Q: One glutamate stands out on the helical face of this target, because neighbouring residues of a single antibody loop all reach for it. The target is a histidine-containing phosphotransfer protein from cotton (Gossypium), and the binder is an antibody Fv, a paired heavy and light variable domain.
Target sequence: MVGRTEHFVQLINSYCLDVESILAQLASSFDLPEVDFSKLAALAAEVTERSSRIGAEHVRLACVDLMRACEQMQKQKFLLALDWTKTEFTQTQNKLQVLVQMERRIMRLEAKQKI
Starting design, heavy then light chain: VH: QVQLQQSDAELVKPGASVKISCKASGYKFEWFLPHWAKQKPEQGLEWIGYIGITSHAKKYNEKFKGKATLTADKSSSTAYMQLNSLTSEDSAVYFCKRTVWGHWGQGTTLTVSS VL: DIQMTQSPASLSVSVGETVTITCRASENLQTDSAWYQQKQGKSPQLLVYATQWKIDGVPSRFSGSGSGTQYSLKINSLQSEDFGSYYCQHGSDVWVTFGGGTRLEIK

Structure prediction before any mutation:
């Protein structure tokens, strides 16, 4: 139904924007003189939580390596895991955008039939 | 070296529109979100909003919904902000910045003449 | 909407004095605060992020502190190059807000 389709699209767009923002914050932390691994771990946990809720398992699994690097306080391992997480997120984002486009086409076809 | 180069100062008439550019270099443009802020003379900074390069989604301060439109071009590593229906209240310096905090562009002065 | 109240709005002080600038949020925003310095005609420069972490090259006379709804920037033994404007910022994954600014002028 139209209301369900708009909710689904909003959920996907919110996930994508929020995760992209969090990953940018993680990347920006290395502009700073000291790395706060506790804050980085909290941000990675947020991506994990959001990814679990929508079933983005590849992103969630990549975040495990981010959190492990935070526990070990290893900057180079964190940067490698972050690069992998961005790759998995980009692939997931592309798949989600295809689903959004499909749902919007269905919504347009249903609205046309009601006219 | 991270740089954000903004377009030149603009002098425009009330009611017109303007599009300010912010060209990024020295980093992977799509890894970060361009943010925008407004500063009127002798006043504080106001956050306008940001855009996700890969998500294509935008978030605006409610005050700027309908006033500002954010876009980005990944191929040219450039973020844009269009301001519509200009009034003297829009006269300000506008900054782009990389992420919620961090690097800032040099600013673009907008003067709306009455 | 989250409001940030920064004080004082302006301050006239002499070189060598100690200054404290405060910023109060309308609600508890965790510890995500930052402080910027802005010289006339220039863009803001980040001094402190995450309440207390100084950026490379920021002199030891600057210190950030705070928790909950109140955050401060302290400048010990002001130098001539410290005059200008100062802004607090609070930002989370949902909201970004700036304080109204503090103009620090030579007496």
């Amino acid at each position: 139904m139209v209301g369900r389709t708009e909710h689904f699209v909003q959920l996907i767009n919110s996930y994508c924007l929020d995760v992209e923002s969090i990953l940018a914050q993680l990347a920006s932390s290395f502009d700073l003189p000291e790395v706060d691994f506790s804050k980085l771990a909290a941000l990675a946990a947020e991506v994990t939580e959001r990814s679990s809720r929508i079933g983005a398992e590849h992103v969630r699994l990549a975040c495990v390596d981010l959190m492990r690097a935070c526990e070990q306080m290893q900057k180079q391992k964190f940067l490698l895991a972050l690069d992998w997480t961005k790759t998995e997120f980009t692939q997931t984002q592309n798949k989600l955008q295809v689903l959004v486009q499909m749902e919007r086409r269905i919504m347009r076809l249903e609205a046309k039939q009601k006219i | 070296q991270v740089q954000l180069q903004q377009s030149d100062a603009e002098l425009v008439k009330p009611g017109a529109s303007v599009k300010i550019s912010c060209k990024a270099s020295g980093y992977k443009f799509e890894w970060f979100l361009p943010h925008w802020a407004k500063q009127k003379p002798e006043q504080g900074l106001e956050w306008i909003g940001y855009i996700g390069i890969t998500s294509h989604a935008k978030k605006y301060n409610e005050k700027f919904k309908g006033k500002a439109t954010l876009t980005a071009d990944k191929s040219s590593s450039t973020a844009y902000m269009q301001l519509n229906s200009l009034t003297s209240e829009d006269s300000a310096v506008y900054f782009c910045k990389r992420t919620v905090w961090g690097h800032w562009g040099q600013g673009t002065t907008l003067t709306v003449s009455s | 909407d989250i409001q940030m109240t920064q004080s004082p709005a302006s301050l006239s002080v002499s070189v060598g004095e100690t200054v404290t600038i405060t910023c109060r949020a309308s609600e508890n925003l965790q510890t995500d605060s930052a402080w910027y310095q802005q010289k006339q005609g220039k863009s803001p420069q980040l001094l402190v992020y995450a309440t207390q972490w100084k950026i490379d090259g920021v002199p030891s006379r600057f210190s950030g502190s705070g928790s909950g709804t109140q955050y401060s920037l302290k400048i010990n033994s002001l130098q001539s190059e410290d005059f200008g404007s100062y802004y607090c910022q609070h930002g989370s994954d949902v909201w970004v807000t700036f304080g109204g600014g503090t103009r620090l002028e030579i007496k």
What holds the two together before anything changes?

A: That glutamate is Glu20 of the target. H:Ile53, H:Thr54 and H:Ser55, in CDR-H2, all hydrogen-bond to it. Nearby, H:Arg98 forms a salt bridge with Asp31, L:Asp32 forms another with Lys39, and H:Trp31 lies against Leu82, Asp83 and Lys86. The light chain also covers a loop at Leu32, Pro33 and Glu34. Residues with an H: or L: prefix belong to the binder, numbered straight along each chain; those without belong to the target. Structures and binding verdicts alike are forecasts from a computer model of the interface, not measurements.

Q: Start with the light chain. What does L:Asp56→Trp, in CDR-L2, do?

A: Predicted affinity is far lower, and the starting design remains the incumbent. L:Asp56 sits against Pro33. With tryptophan there, the model finds no placement it trusts, so no new contacts can be read. Perhaps the much larger side chain is simply too bulky for this spot.

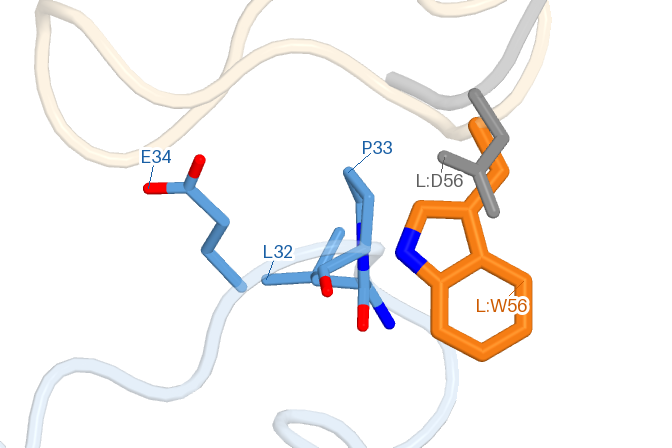
L:Asp56→Trp, laid onto the earlier design's pose, with the old side chain in gray, the new one in orange and target residues Leu32, Pro33 and Glu34 in blue. These views use one predicted model apiece and draw its polar contacts as dashes; the text counts only contacts that most of the models share.

Q: And H:Ala57→Val, in CDR-H2?

A: Predicted binding is weaker, so alanine stays. H:Ala57 is a small side chain resting on Leu17, and the valine mutant gives no dependable pose. Both residues are nonpolar, so size is the likelier problem: the extra bulk may crowd the helix.

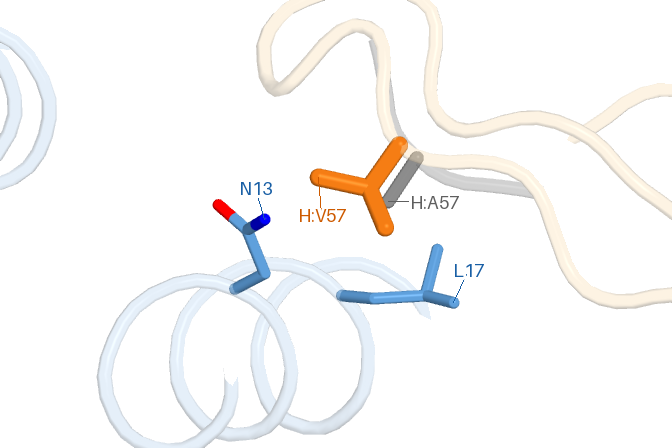
H:Ala57→Val beside target residues Asn13 and Leu17.

Q: Next is H:Trp101→Met, in CDR-H3. How does it fare?

A: The mutant is expected to be a weaker binder, and the incumbent is unchanged. H:Trp101 only grazes Gln25 and Leu32, while the methionine version has no pose clear enough to interpret. Methionine is nonpolar too but lacks the broad aromatic ring, which may matter. Such slight contacts don't settle the question.

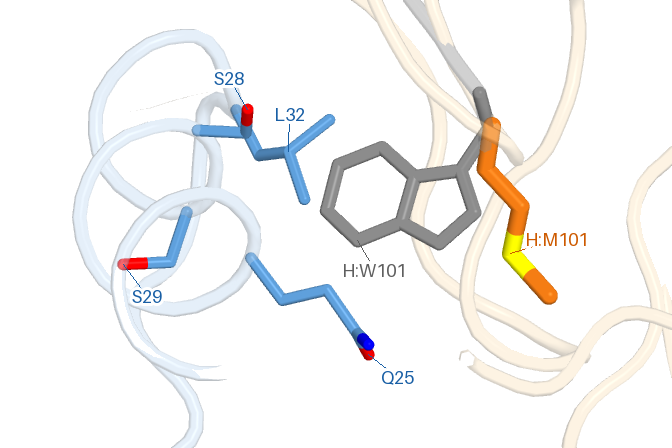
H:Trp101→Met, laid onto the earlier design's pose, near target residues Gln25, Ser28, Ser29 and Leu32.

Q: Back to the loop around Glu20. What about H:Thr54→Lys?

A: Predicted affinity drops sharply, and threonine is retained. H:Thr54 hydrogen-bonds to Glu20 through both its backbone and its side chain, and its side chain also bonds to Gln93. The lysine mutant yields no reliable pose. A positive charge near a glutamate sounds attractive, but lysine is long and lacks threonine's compact hydroxyl, which is probably the better match here.

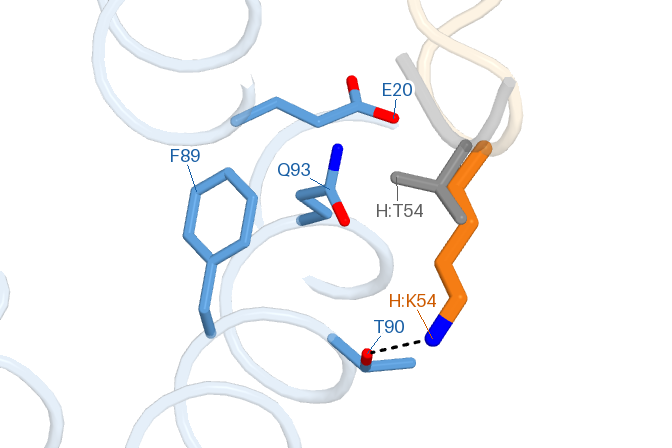
H:Thr54→Lys with target residues Glu20, Phe89, Thr90 and Gln93.

Q: A few residues along in CDR-H2, what does H:Lys58→Met do?

A: Predicted binding is much weaker, and the incumbent keeps its lysine. H:Lys58 makes only glancing contact with Leu17, and the model cannot place the methionine mutant with confidence. The mutation removes a positive charge, but that faint contact doesn't explain so large a fall.

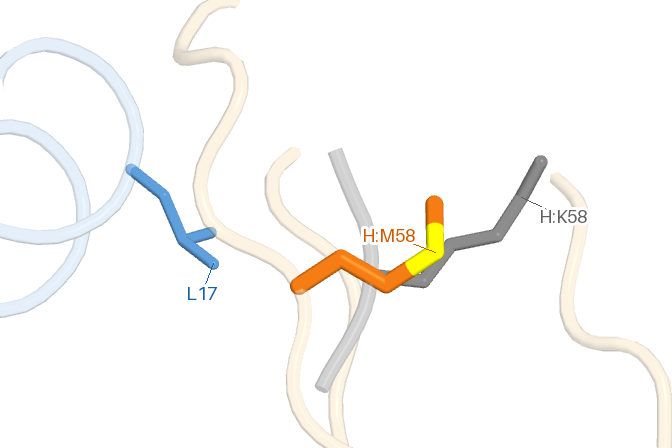
H:Lys58→Met, laid onto the earlier design's pose, near target residue Leu17.

Q: Return to position 54, this time with H:Thr54→Ala. What is the outcome?

A: This mutant, too, is expected to be a far weaker binder, so threonine stays. Alanine is small enough but has no hydroxyl, so the side-chain hydrogen bonds to Glu20 and Gln93 cannot form. No trustworthy pose emerges. Alongside the lysine result, this suggests that the site needs a side chain both compact and able to hydrogen-bond.

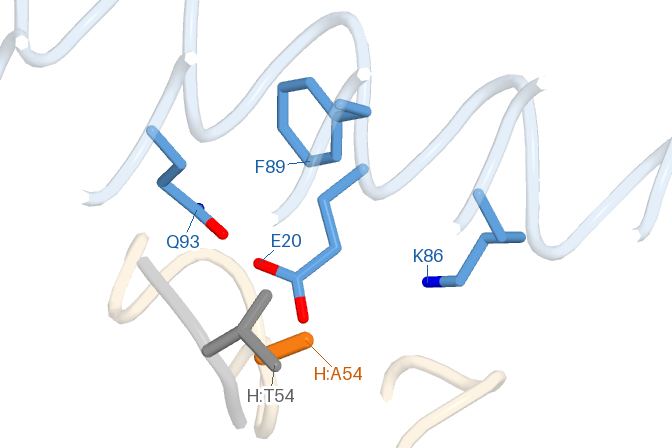
H:Thr54→Ala, laid onto the earlier design's pose, with target residues Glu20, Lys86, Phe89 and Gln93.

Q: What does H:Ala57→Ile do at the position where valine was tried?

A: Predicted affinity is lower, and alanine is kept again. The contact at stake is the same one, with Leu17, and the pose is again unresolved. Isoleucine is larger still than valine, so both results fit the idea that this position has little room to spare.

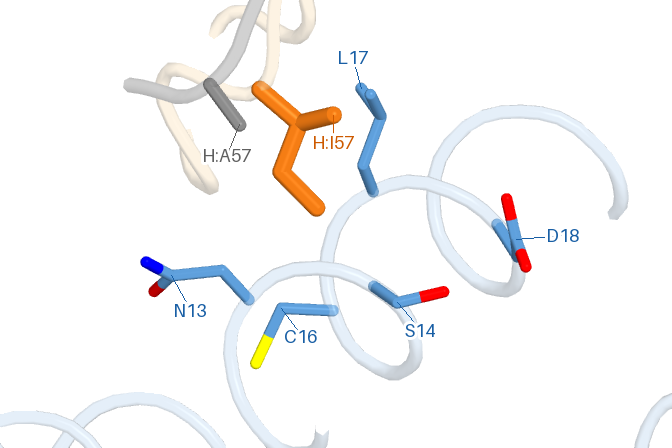
H:Ala57→Ile, laid onto the earlier design's pose, near target residues Asn13, Ser14, Cys16, Leu17 and Asp18.

Q: And H:Lys58→Ile?

A: Predicted binding is far weaker, so the incumbent stands. As with methionine, an uncharged, greasy side chain replaces lysine and the model loses a clear pose. The two failures agree that lysine is preferred, perhaps for its charge, though its light touch on Leu17 doesn't show why.

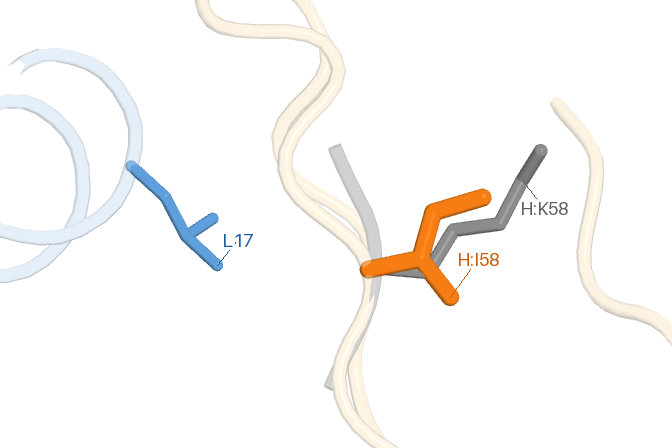
H:Lys58→Ile, laid onto the earlier design's pose, near target residue Leu17.

Q: Now a change in CDR-L3: L:Ser92→Tyr. What happens?

A: The mutant is expected to be a stronger binder and becomes the incumbent, so L:Tyr92 is carried forward. L:Ser92 has no lasting contact with the target, whereas tyrosine lies against Leu43. Its larger aromatic side chain probably covers nonpolar surface that serine leaves bare. Elsewhere, H:Trp31 gains contact with Ala27 and L:Tyr49 with Pro33.

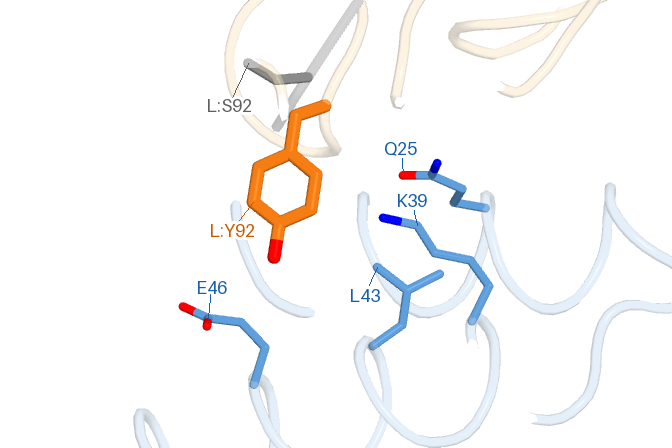
L:Ser92→Tyr with target residues Gln25, Lys39, Leu43 and Glu46.

Q: With L:Tyr92 in place, what does H:Val100→Leu do in CDR-H3?

A: Predicted affinity is far lower, and valine remains. In this incumbent H:Val100 has no steady contact with the target, and the leucine mutant settles into no convincing pose. Leucine is only slightly larger and equally nonpolar, so the contacts offer no explanation for the size of the loss.

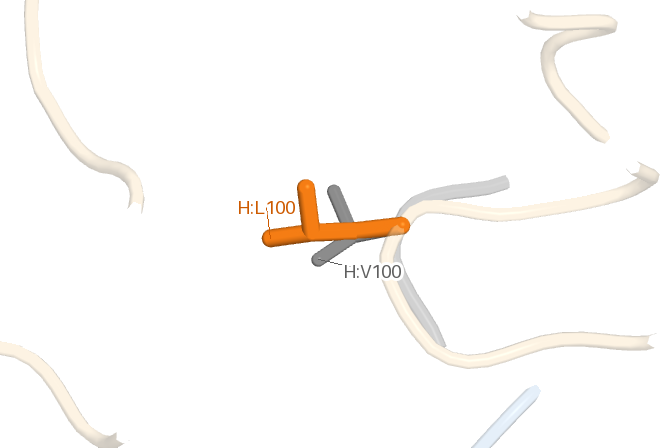
H:Val100→Leu, laid onto the earlier design's pose, with no target residue close enough to be drawn.

Q: What about L:Gln30→Asp, in CDR-L1?

A: Predicted binding is much weaker, and glutamine stays. L:Gln30 has no lasting contact with the target, and the aspartate mutant can't be placed reliably. The mutation adds a negative charge, but nothing in the contacts shows why that should hurt.

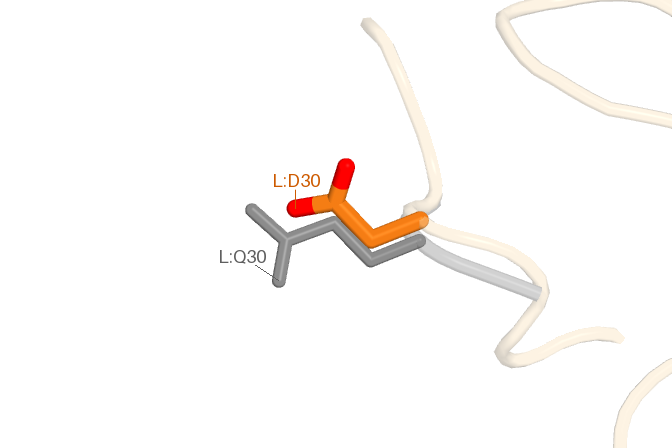
L:Gln30→Asp, laid onto the earlier design's pose, with no target residue close enough to be drawn.

Q: Then L:Val96→Tyr, in CDR-L3?

A: It is expected to be a far weaker binder, so the incumbent holds. L:Val96 doesn't steadily touch the target either, and the tyrosine mutant has no pose worth reading. Tyrosine is much bulkier and may disturb its surroundings, but the contacts cannot confirm that.

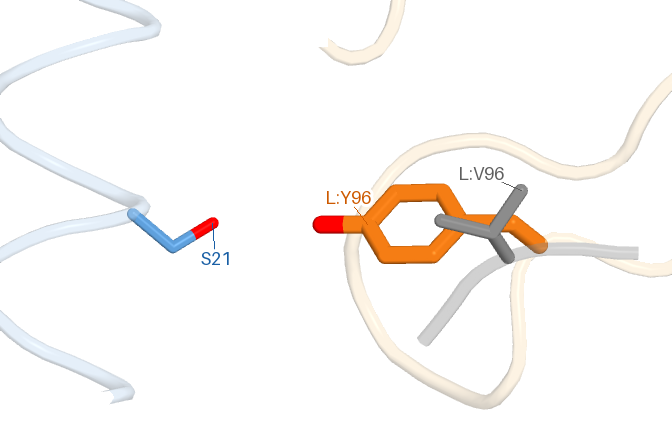
L:Val96→Tyr, laid onto the earlier design's pose, near target residue Ser21.

Q: How does H:Arg98→Val, in CDR-H3, turn out?

A: Predicted affinity falls steeply, and arginine is kept. H:Arg98 forms a salt bridge with Asp31. Valine carries no charge and cannot replace it, which is the likely reason for the loss. The model offers no firm pose for the mutant.

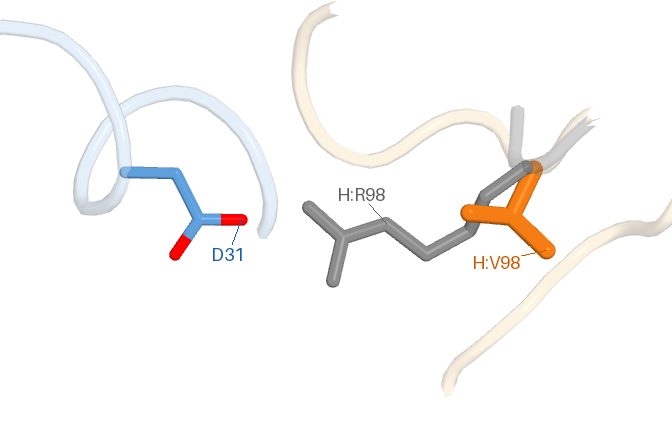
H:Arg98→Val, laid onto the earlier design's pose, with target residue Asp31.

Q: In CDR-L2, what does L:Trp53→Lys do?

A: Predicted binding is stronger, and L:Lys53 joins L:Tyr92 in the incumbent. L:Trp53 rests against Glu34; lysine forms a salt bridge with it instead. Opposite charges probably suit this acidic residue better than an aromatic surface does. The gain comes even though H:Trp31 loses its contact with Ala27.

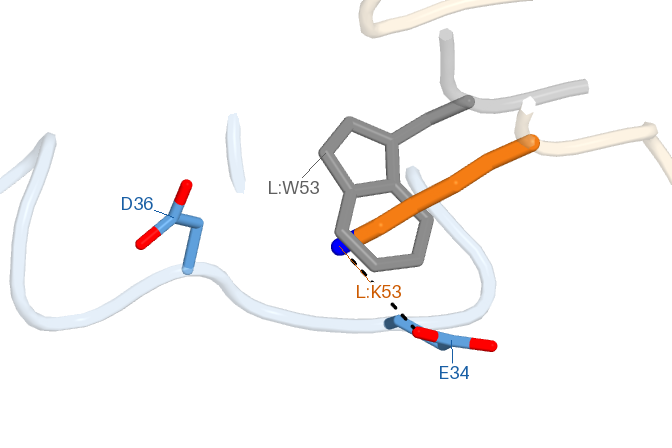
L:Trp53→Lys with target residues Glu34 and Asp36.

Q: Try H:Val100→Leu again, now that L:Lys53 is present. What is the result?

A: This time the mutant is expected to be a stronger binder, and H:Leu100 is carried forward with L:Tyr92 and L:Lys53. In this incumbent H:Val100 touches Gln25; leucine touches both Gln25 and Ser28, plausibly because it is a little larger. H:Thr99 also gains contact with Gln25, and L:Tyr92 with Leu43. The same mutation looks poor before L:Lys53 is present, and the contacts don't reveal why the background matters so much.

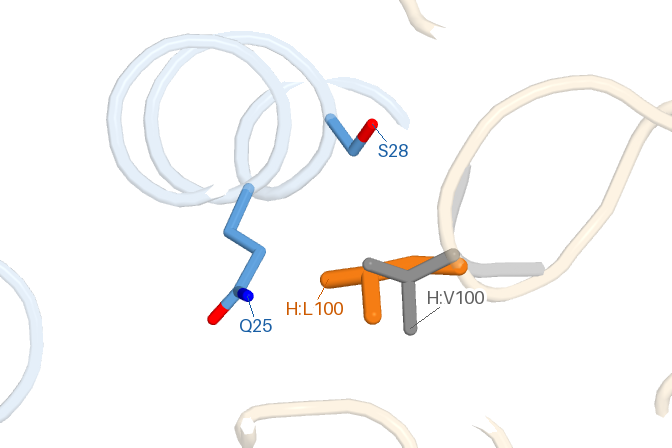
H:Val100→Leu with target residues Gln25 and Ser28.

Q: What becomes of the light chain's salt bridge with L:Asp32→Val, in CDR-L1?

A: Predicted affinity is far lower, and aspartate stays. L:Asp32 pairs with Lys39, and uncharged valine cannot. Losing that attraction is the simplest explanation, although the mutant has no dependable pose to examine.

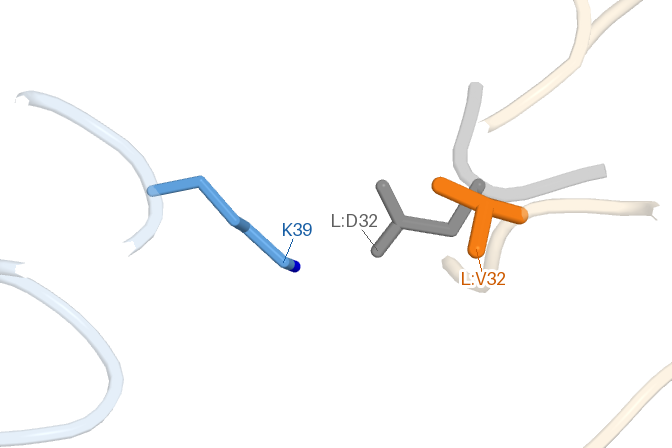
L:Asp32→Val, laid onto the earlier design's pose, with target residue Lys39.

Q: And H:Thr54→Arg, at the position facing Glu20?

A: Predicted binding is much weaker, so threonine remains. Here the mutant's contacts can be read. H:Thr54 hydrogen-bonds to Glu20 through backbone and side chain and touches Phe89 and Thr90. Arginine keeps the backbone bond and the contact with Thr90, but loses the side-chain bond and Phe89. Around it, H:Glu30 loses its backbone hydrogen bond to Lys86, H:Trp31 its contact with Leu82, and H:Ser55 its backbone bond to Glu20. Arginine's length probably disturbs a site that suits a compact side chain.

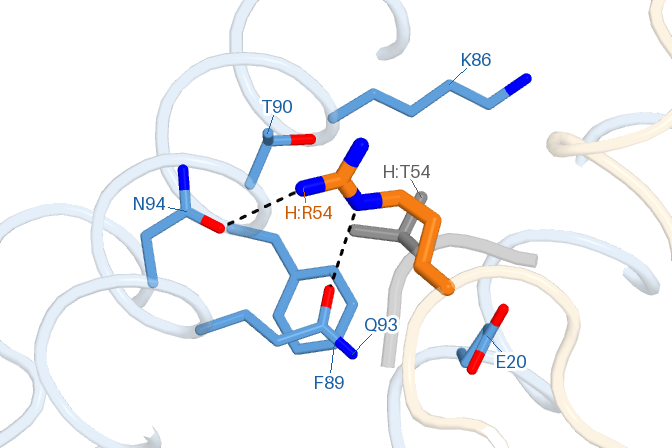
H:Thr54→Arg with target residues Glu20, Lys86, Phe89, Thr90, Gln93 and Asn94.

Q: What does H:Trp31→Leu do in CDR-H1?

A: The mutant is expected to be a far weaker binder, and tryptophan stays. H:Trp31 spans Leu82, Asp83 and Lys86, while leucine reaches only Lys86, probably because it is smaller and lacks the flat aromatic ring. The backbone hydrogen bonds from H:Glu30 to Lys86 and from H:Thr99 to Ser28 also disappear, as does the contact between H:Leu100 and Ser28.

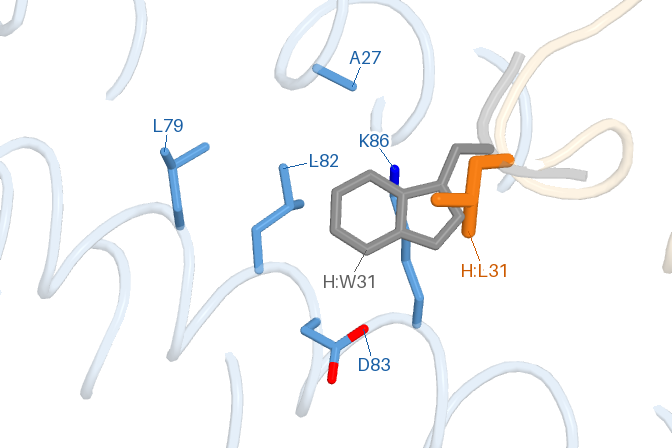
H:Trp31→Leu with target residues Ala27, Leu79, Leu82, Asp83 and Lys86.

Q: Which design finishes as the overall best, and how does it compare with the start?

A: It is the incumbent carrying L:Ser92→Tyr/L:Trp53→Lys/H:Val100→Leu, and its predicted affinity is far higher than the starting design's. In its modelled interface, L:Tyr92 also hydrogen-bonds to Gln25 through its backbone and to Ser29.
Final design, heavy then light chain: VH: QVQLQQSDAELVKPGASVKISCKASGYKFEWFLPHWAKQKPEQGLEWIGYIGITSHAKKYNEKFKGKATLTADKSSSTAYMQLNSLTSEDSAVYFCKRTLWGHWGQGTTLTVSS VL: DIQMTQSPASLSVSVGETVTITCRASENLQTDSAWYQQKQGKSPQLLVYATQKKIDGVPSRFSGSGSGTQYSLKINSLQSEDFGSYYCQHGYDVWVTFGGGTRLEIK

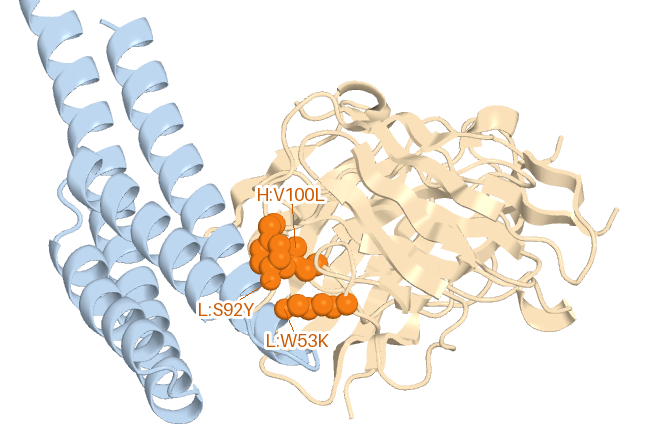
The whole final complex, with the target in pale blue, the binder in pale orange and the side chains that differ from the start as orange spheres.

Q: So what does this target want from a binder?

A: The predictions favor matching its charges and keeping CDR-H2 compact. At H:54, facing Glu20, threonine outranks lysine, arginine and alanine, so the position seems to need a small side chain that can hydrogen-bond; neither positive charge nor small size is enough alone. At H:57, against Leu17, alanine is favored and larger branched side chains are best avoided. H:58 prefers lysine to methionine or isoleucine, for reasons that remain unclear.

Charge pairs matter around the rim. The predictions favor arginine at H:98 for Asp31, aspartate at L:32 for Lys39 and lysine at L:53 for Glu34. Valine fails at both H:98 and L:32, where it leaves the target's charge unpaired.

Broad aromatic side chains suit other places: tryptophan at H:31, across Leu82, Asp83 and Lys86, and tyrosine at L:92, by Leu43. Tryptophan is also preferred to methionine at H:101, on thinner evidence. But aromatic bulk isn't welcome everywhere, since tryptophan at L:56 and tyrosine at L:96 both fare badly. Aspartate at L:30 is another change to avoid, though its contacts don't say why.

Leucine at H:100 calls for the most caution. It helps only once L:Lys53 is present, so a mutation that fails in one background may deserve another try in a later one.